Side-chain requirements for a minibinder against a Chloroflexota monooxygenase

A protein surface that mixes exposed backbone, nonpolar groups and charged side chains poses a problem of compensation: a binder must cover the nonpolar parts while replacing the hydrogen bonds that buried polar groups would otherwise make with water. The site considered here, on the antibiotic biosynthesis monooxygenase of a Chloroflexota bacterium, spreads such a mixture across strands, loops and helices. All structures and binding effects described below come from computation, and none has been measured.

The target sequence is: MEAARGKPGPITWCAPARALEKPVSELTVIAHITTDPSKTEQFIEIFSENLINVHEEAGCLHYTLHRNTEEPEKLVVVERWTSAEALAEHAVASHMNAMREKAAGMSLNTEVLKFAKIDAPGMPEKSNI

The starting design, a minibinder of 81 residues, is: GKKLAPITVDLNRLGKKDYKELYDLVKDFKKDPNIIVEITLKHKYKNKKQYKKGLRKVIKIQNMLKKFKGVVIELVFKYIQ

Backbone model:
């Protein structure tokens, strides 16, 4: 592939390369959301209205909103997805776009962390969040 | 095994002429069905108007590319002061 010539435009890309090997497995996601403190309650209401739509996604296994007990503007979404593909479909789902439009300007930062659950043998059903 | 072709798009700089470029790039990669195209759409915004402008571009890209299989889109939206 040719080296870039001058400053690249808004689209950049790399030649196809062998994908990193990952087991086909569920993902646990922790999404940290920092809301504008003056809009936290409105954000929670809008976000909560969309929860049923997310639960209707075939790849959604768990999706709950949590509020930091000491920093009330900070929220966490705890999520479980059947696969990385399912999470990617969620990110661009029409109900997610609609929710983002309603909540525009109410959050200051979102950080999404992805985890593979480490299984311990013999755990009860409560171990599945 | 499958191959990954990562594309990053700066939505703040994406203009009308760039949509054809993106489409043609994805089409070229997808000539090989063993290639997974992973597109990261990045957008920085200061206010609701700029946020919505980025979201409209996301929707347009989704619609433009929906006929291709093996295309995964990720969004990275960041509020700035």
């Amino acid at each position: 592939m040719e080296a870039a010539r001058g400053k690249p435009g808004p689209i950049t890309w790399c030649a196809p390369a062998r994908a990193l090997e990952k087991p086909v497995s569920e993902l646990t996601v922790i999404a940290h959301i920092t809301t504008d403190p003056s809009k936290t309650e409105q954000f929670i209401e809008i976000f909560s209205e969309n929860l049923i739509n997310v639960h209707e996604e075939a790849g959604c296994l768990h999706y709950t909103l949590h509020r930091n007990t000491e920093e009330p503007e900070k929220l966490v979404v705890v999520e479980r997805w059947t696969s990385a593909e399912a999470l990617a479909e969620h990110a661009v789902a029409s109900h997610m776009n609609a929710m983002r439009e309603k909540a525009a300007g109410m959050s200051l930062n979102t950080e999404v962390l992805k985890f593979a659950k480490i299984d311990a043998p013999g755990m009860p059903e409560k171990s599945n969040i | 095994g499958k191959k990954l072709a990562p594309i990053t798009v700066d939505l703040n700089r994406l203009g009308k002429k760039d949509y054809k470029e993106l489409y043609d790039l994805v089409k070229d990669f997808k000539k090989d069905p063993n290639i997974i195209v992973e597109i990261t759409l990045k957008h920085k915004y200061k206010n609701k108007k700029q946020y919505k402008k980025g979201l409209r571009k996301v929707i347009k890209i989704q619609n433009m590319l929906k006929k291709f299989k093996g295309v995964v889109i990720e969004l990275v939206f960041k509020y700035i002061q």

Each variant is built on the best design so far, called the reference, and compared with it. Mutations always belong to the binder, and residues of the target are identified as such.

In this model, T8L, in the first strand, appears to leave the binder no better or worse at binding the target. The starting design has no reliably placed complex, so the threonine has no contacts to compare. L8 forms a backbone hydrogen bond with the backbone of target T12, an interaction that needs no leucine side chain. The mutation is not retained.

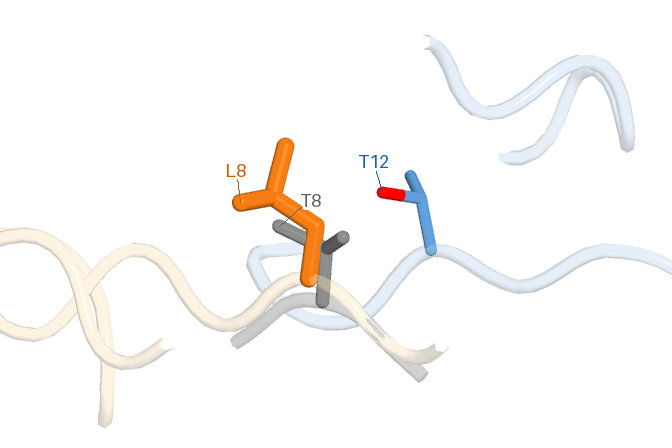
T8L is shown beside target T12, with the old side chain in gray, the new one in orange and the target in blue. The close-ups each come from a single predicted structure, whose polar contacts are dashed; a bond that most other predictions lack is treated as absent in the text.

What L55I does in the prediction is essentially to leave binding as it was. The mutation moves a branch point closer to the backbone of the second helix while preserving size and hydrophobicity. Neither form can be placed on the target with confidence, and the reference is unchanged.

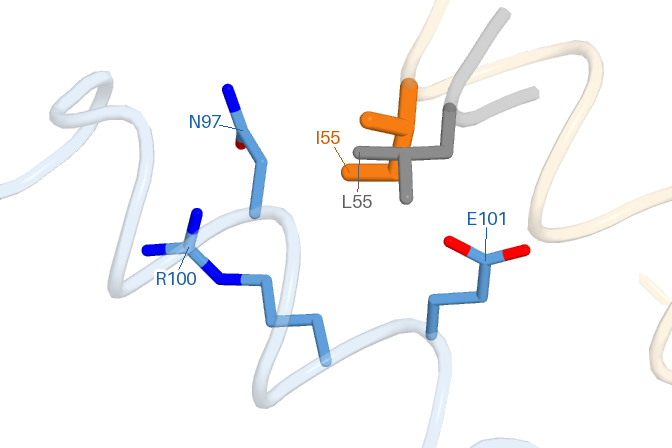
L55I is shown with target N97, R100 and E101.

The L25F/K52A change seems to hurt predicted binding. It enlarges a nonpolar residue in the first helix and removes a positive charge from the second. With no dependable complex before or after, contacts cannot explain the decline.

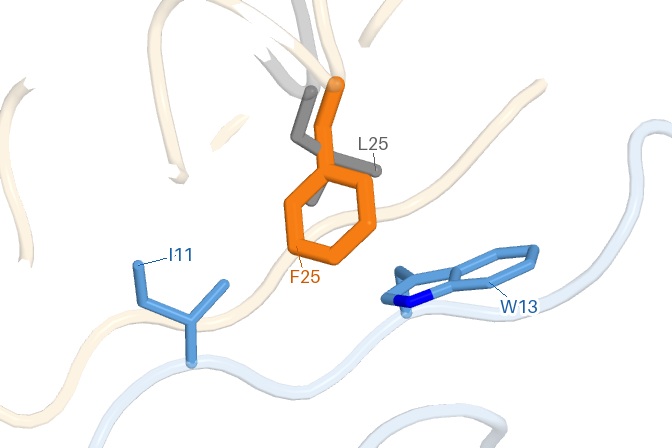
L25F is shown with target I11 and W13.

Per the model, E74Y probably does not alter affinity for the target. Exchanging a carboxylate for an aromatic ring on the third strand leaves the binder's placement as uncertain as before, and E74 stays.

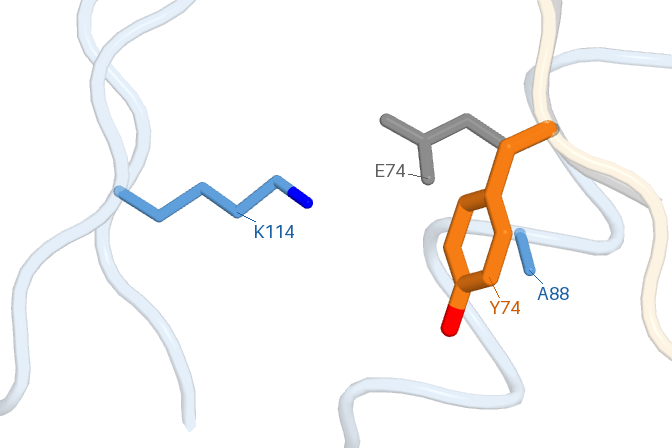
E74Y is shown with target A88 and K114.

Given K2H, computed binding stays level. Histidine shortens this side chain in the amino-terminal loop and largely removes its charge, but no definite binding mode emerges. The starting design remains the reference.

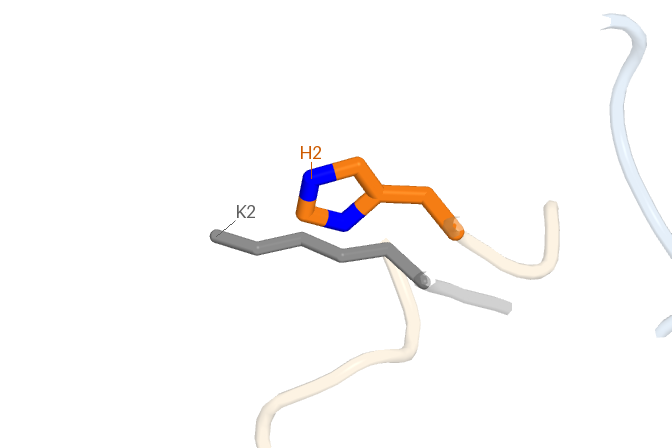
K2H is shown with no target residue near enough to be drawn.

In this model, K3Y/K16E/I35T appears to leave the binder far better at binding the target. A defined complex replaces the uncertain one. Y3, in the first strand, lies against target loop residues P16, A17 and R18, and T35, in the second strand, also meets target P16. E16, in the first helix, makes no persistent contact. Aromatic rings pack well against proline, so the tyrosine plausibly helps to locate this loop, although the three contributions cannot be separated. The variant becomes the reference.

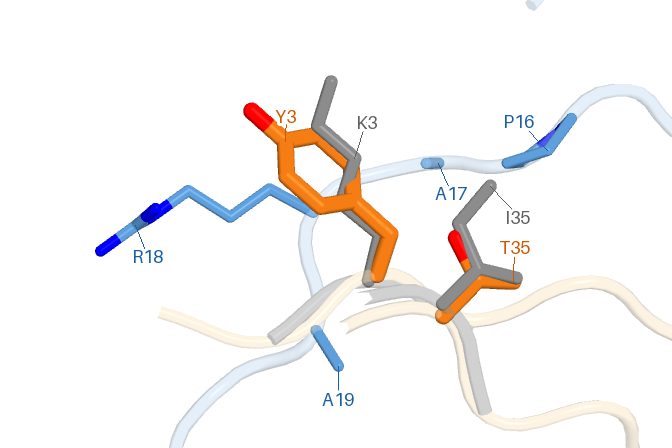
K3Y and I35T are shown with target P16, A17, R18 and A19.

The modelled effect of Y45F is to boost binding. This second-strand residue only grazes target S107, with or without its hydroxyl. Elsewhere, L55 loses contact with target N97, and Q62 loses its hydrogen bond to the backbone of target V92. The contacts therefore do not account for the gain. F45 is carried forward in the new reference.

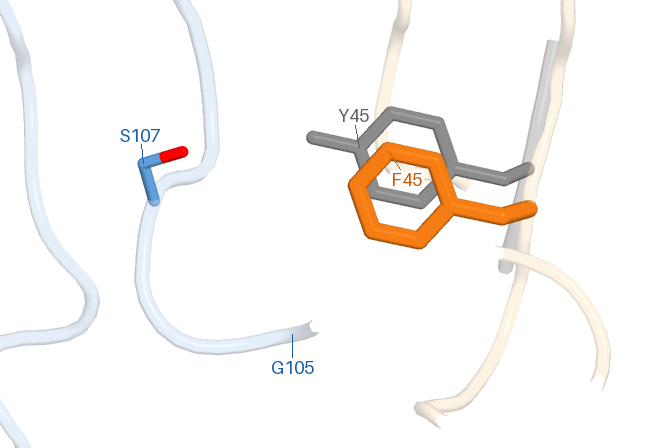
Y45F is shown with target G105 and S107.

The L14F/F45L/L75V change seems to hurt predicted binding severely. In the reference, loop residue L14 rests on target P10 and I11, F45 brushes target S107, and L75 in the third strand lies against target R100. The variant has no reliable placement. Crowding at position 14 or lost nonpolar volume at the other two could be responsible, and none of the mutations is kept.

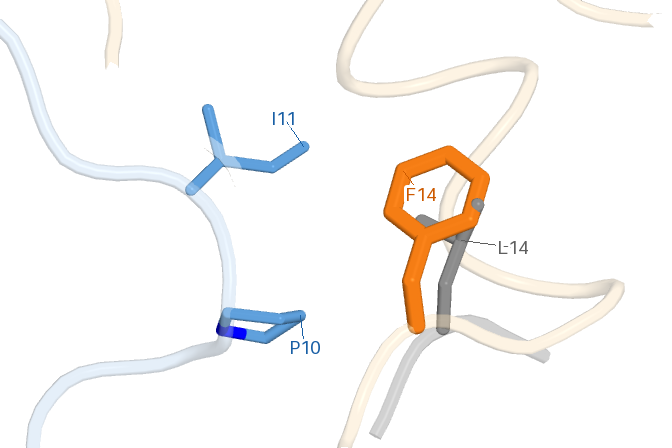
L14F is shown with target P10 and I11.

Per the model, F29K/I73G/F77P probably lowers affinity by a large margin. F29, in the first helix, had covered target W13 and P16, while in the third strand I73 met target V92 and F77 lightly touched target L108. A defined complex is no longer found. Lysine brings charge to a nonpolar patch, and glycine and proline both tend to destabilize strands, so the damage may involve the fold as well as the interface.

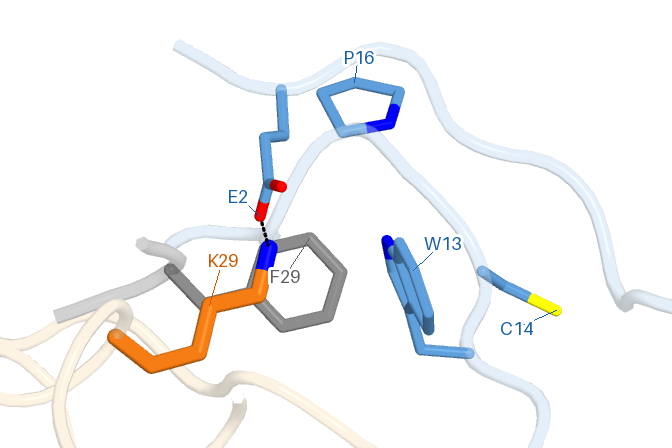
F29K is shown with target W13, C14 and P16.

With V9T/L14I/L25F, expected binding drops. The packing of first-strand V9 against target I11 gives way to marginal contact between T9 and target P10 and I11. I14 only skims target P10, whereas leucine engaged both residues. F25 keeps the contact with target W13 and adds target I11, and Q62 regains its hydrogen bond to target V92. Looser packing at positions 9 and 14 may outweigh these additions, and the reference stands.

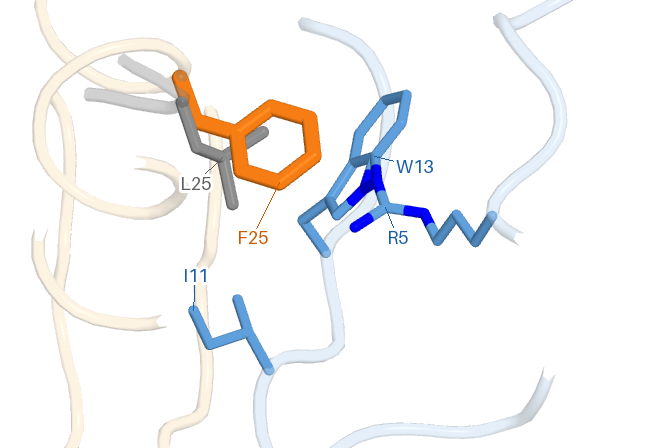
L25F is shown with target R5, I11 and W13.

In this model, P6L/F29Y/I59F appears to leave the binder worse at binding the target. First-strand P6 both packs against target C14 and shares a backbone hydrogen bond with it, whereas L6 makes only glancing contact with target T12, W13 and C14. Y29 keeps target P16 and hydrogen bonds to the backbone of target C14, but gives up target W13. In the second helix, F59 adds target E101 to the existing contact with target N97. Y3, A5 and T35 all lose target P16, suggesting that the new contacts come at the expense of the fit around that loop.

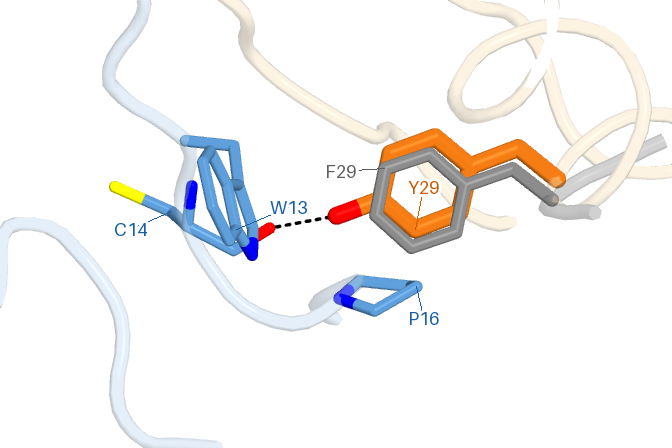
F29Y is shown with target W13, C14 and P16.

What P6G does, in the calculation, is sharply reduce binding. The backbone hydrogen bond with target C14 survives, but the packing against that residue disappears. Because this mutation stands alone, it shows that preserving the bond is insufficient in the model. The proline ring probably supplies both nonpolar surface and a restrained backbone, neither of which glycine offers.

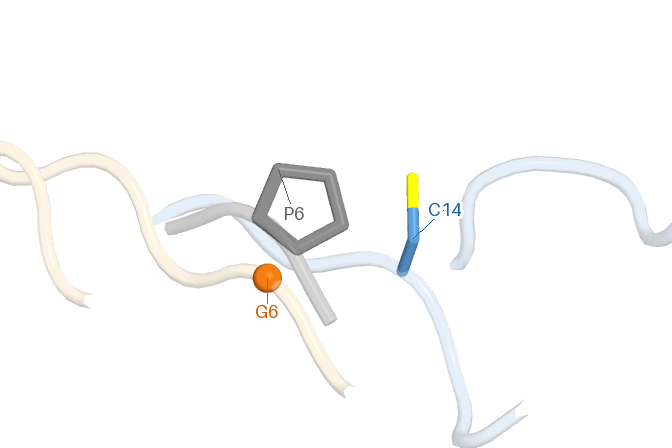
P6G is shown with target C14.

The P6V/F29M/E38S change seems to hurt modelled binding. Like glycine, V6 keeps the backbone bond to target C14 without the packing. M29 retains target W13 but loses target P16, as does Y3 its own contact with that proline. Position 38, in the second strand, has no lasting contact in either form. The result is consistent with a preference for proline at 6 and phenylalanine at 29, though it isolates neither.

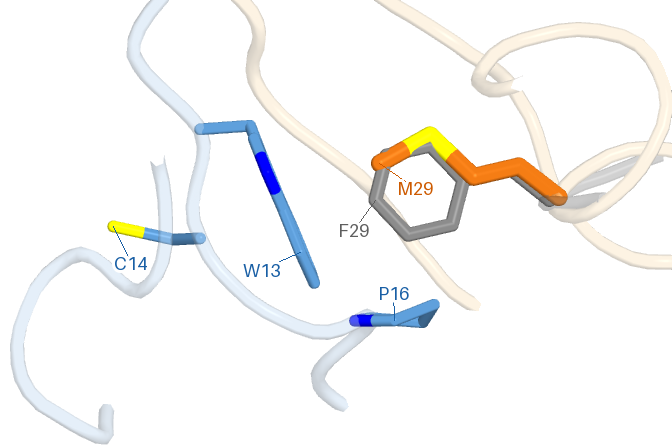
F29M is shown with target W13, C14 and P16.

Per the model, I7Y probably lowers affinity greatly. First-strand I7 sits against target W13, and tyrosine reaches target I11 as well, while a salt bridge appears between E74 and target K114. However, K2 loses its backbone hydrogen bond with target A19, and Y3 parts from target P16 and A17. The larger ring may shift the strand enough to loosen its amino-terminal end, and I7 is retained.

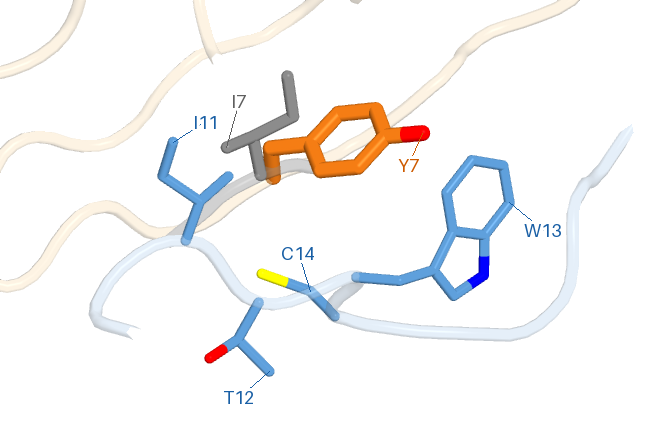
I7Y is shown with target I11, T12, W13 and C14.

Given K48A/Y79F, predicted binding rises substantially. In the second helix, A48 keeps the lysine's contact with target A104 using a much smaller, uncharged side chain. In the third strand, F79 packs against target L108 as tyrosine did, and now also forms a backbone hydrogen bond with it. Removing polar groups beside these nonpolar residues may permit a closer approach, but neither mutation can be credited alone. Both enter the reference.

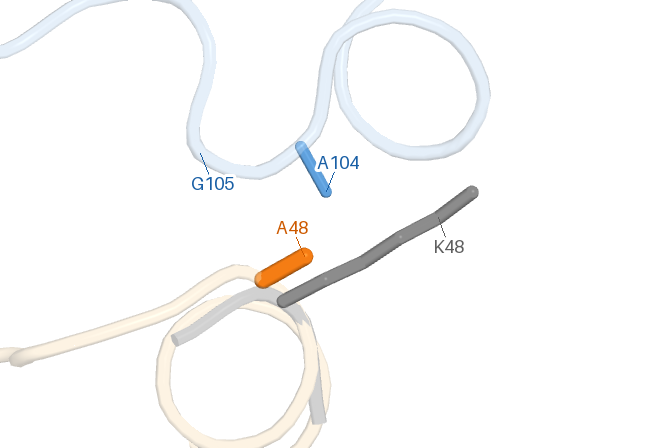
K48A is shown with target A104 and G105.

In this model, K2L appears to weaken binding. The backbone bond with target A19 persists, and leucine adds contact with target K22. F45 and Y51 gain target G105, and E74 pairs with target K114. Against this, V72, I73 and L75 lose their respective contacts with target A88, V92 and R100. The binder seems to shift at the cost of its third-strand packing, and K2 stays.

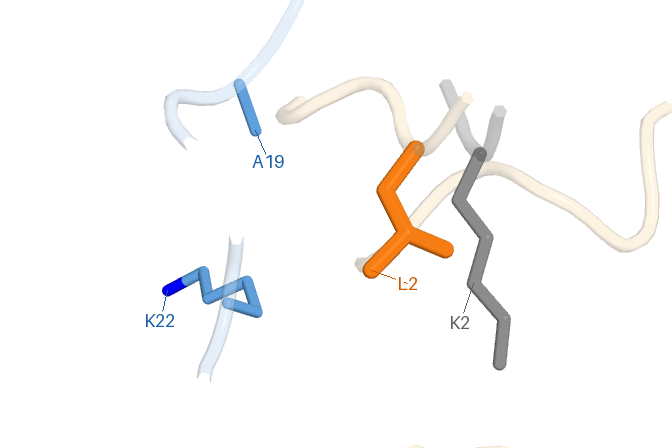
K2L is shown with target A19 and K22.

The computed effect of A5R/L55I/Q62L is a large reduction in binding. In the reference, first-strand A5 meets target P16 and L55 lies along target R100 and E101. Q62, also in the second helix, touches target V92 and hydrogen bonds to target N97. The variant cannot be positioned with confidence. Arginine may be too large beside the target proline, and the leucine side chain cannot replace a hydrogen-bonding amide. L55I was neutral earlier, but in a design without a defined interface, so it may also contribute.

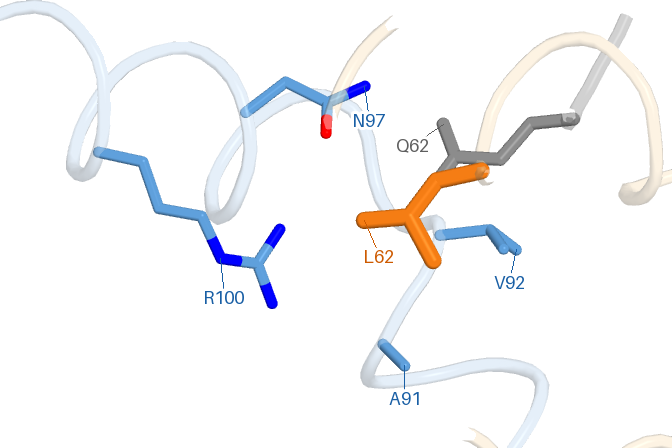
Q62L is shown with target A91, V92, N97 and R100.

The E74L change seems to hurt predicted binding greatly. Neither side chain contacts the target steadily, yet T35 loses target P16, V72 loses target A88 and L75 loses target R100. The effect appears indirect, and its cause is unclear. Glutamate may provide favorable electrostatics near target K114, with which it pairs in some variants. Such a role could have gone unnoticed with E74Y, which was tried before the binder had a settled position.

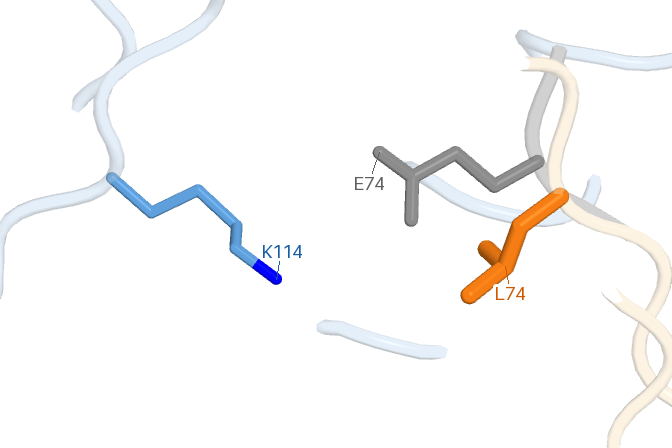
E74L is shown with target K114.

Per the model, T8V/A48Y/I59L probably lowers affinity steeply. The reference has a backbone hydrogen bond between T8 and target T12, with A48 against target A104 and I59 against target N97, whereas the variant yields no trustworthy complex. Tyrosine may not fit where alanine approaches the target, which would agree with the earlier gain when lysine was removed. The two subtler mutations cannot be excluded, and all three are discarded.

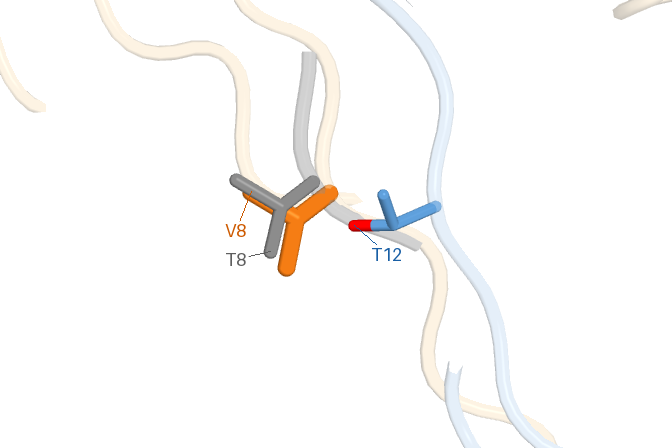
T8V is shown with target T12.

The best design overall carries K3Y/K16E/I35T/Y45F/K48A/Y79F. It has a confidently modelled interface and is predicted to bind far better than the starting design.

Its sequence is: GKYLAPITVDLNRLGEKDYKELYDLVKDFKKDPNTIVEITLKHKFKNAKQYKKGLRKVIKIQNMLKKFKGVVIELVFKFIQ

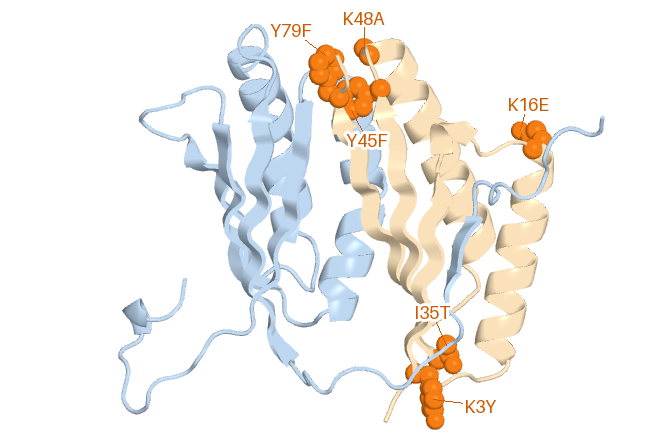
The whole final complex is shown with the target in pale blue, the binder in pale orange and the side chains that differ from the start as orange spheres.

The predictions favor a binder that pairs its backbone with the extended target segment from P10 to A19. Binder K2, L4, P6, T8 and D10 bond to target A19, A17, C14, T12 and P10, respectively. Closely fitted side chains surround this pairing: proline at 6, isoleucine in preference to tyrosine at 7, leucines at 14 and 25 against target I11 and W13, and phenylalanine at 29 spanning target W13 and P16. An aromatic residue at 3, with small residues at 5 and 35, completes the packing around target P16, although several of these preferences rest on combined mutations.

On the other part of the site, the favored design sets nonpolar L55, I59, V72, I73 and L75 against the target's helical residues, with Q62 supplying a hydrogen bond to target N97. It has a small residue at 48, phenylalanine in place of tyrosine at 45 and 79, and glutamate retained at 74. The predictions argue against charge or excess bulk at fitted nonpolar positions, glycine in the contacting strands, and mutations that gain a local contact while loosening the packing around target P16 or along the binder's third strand.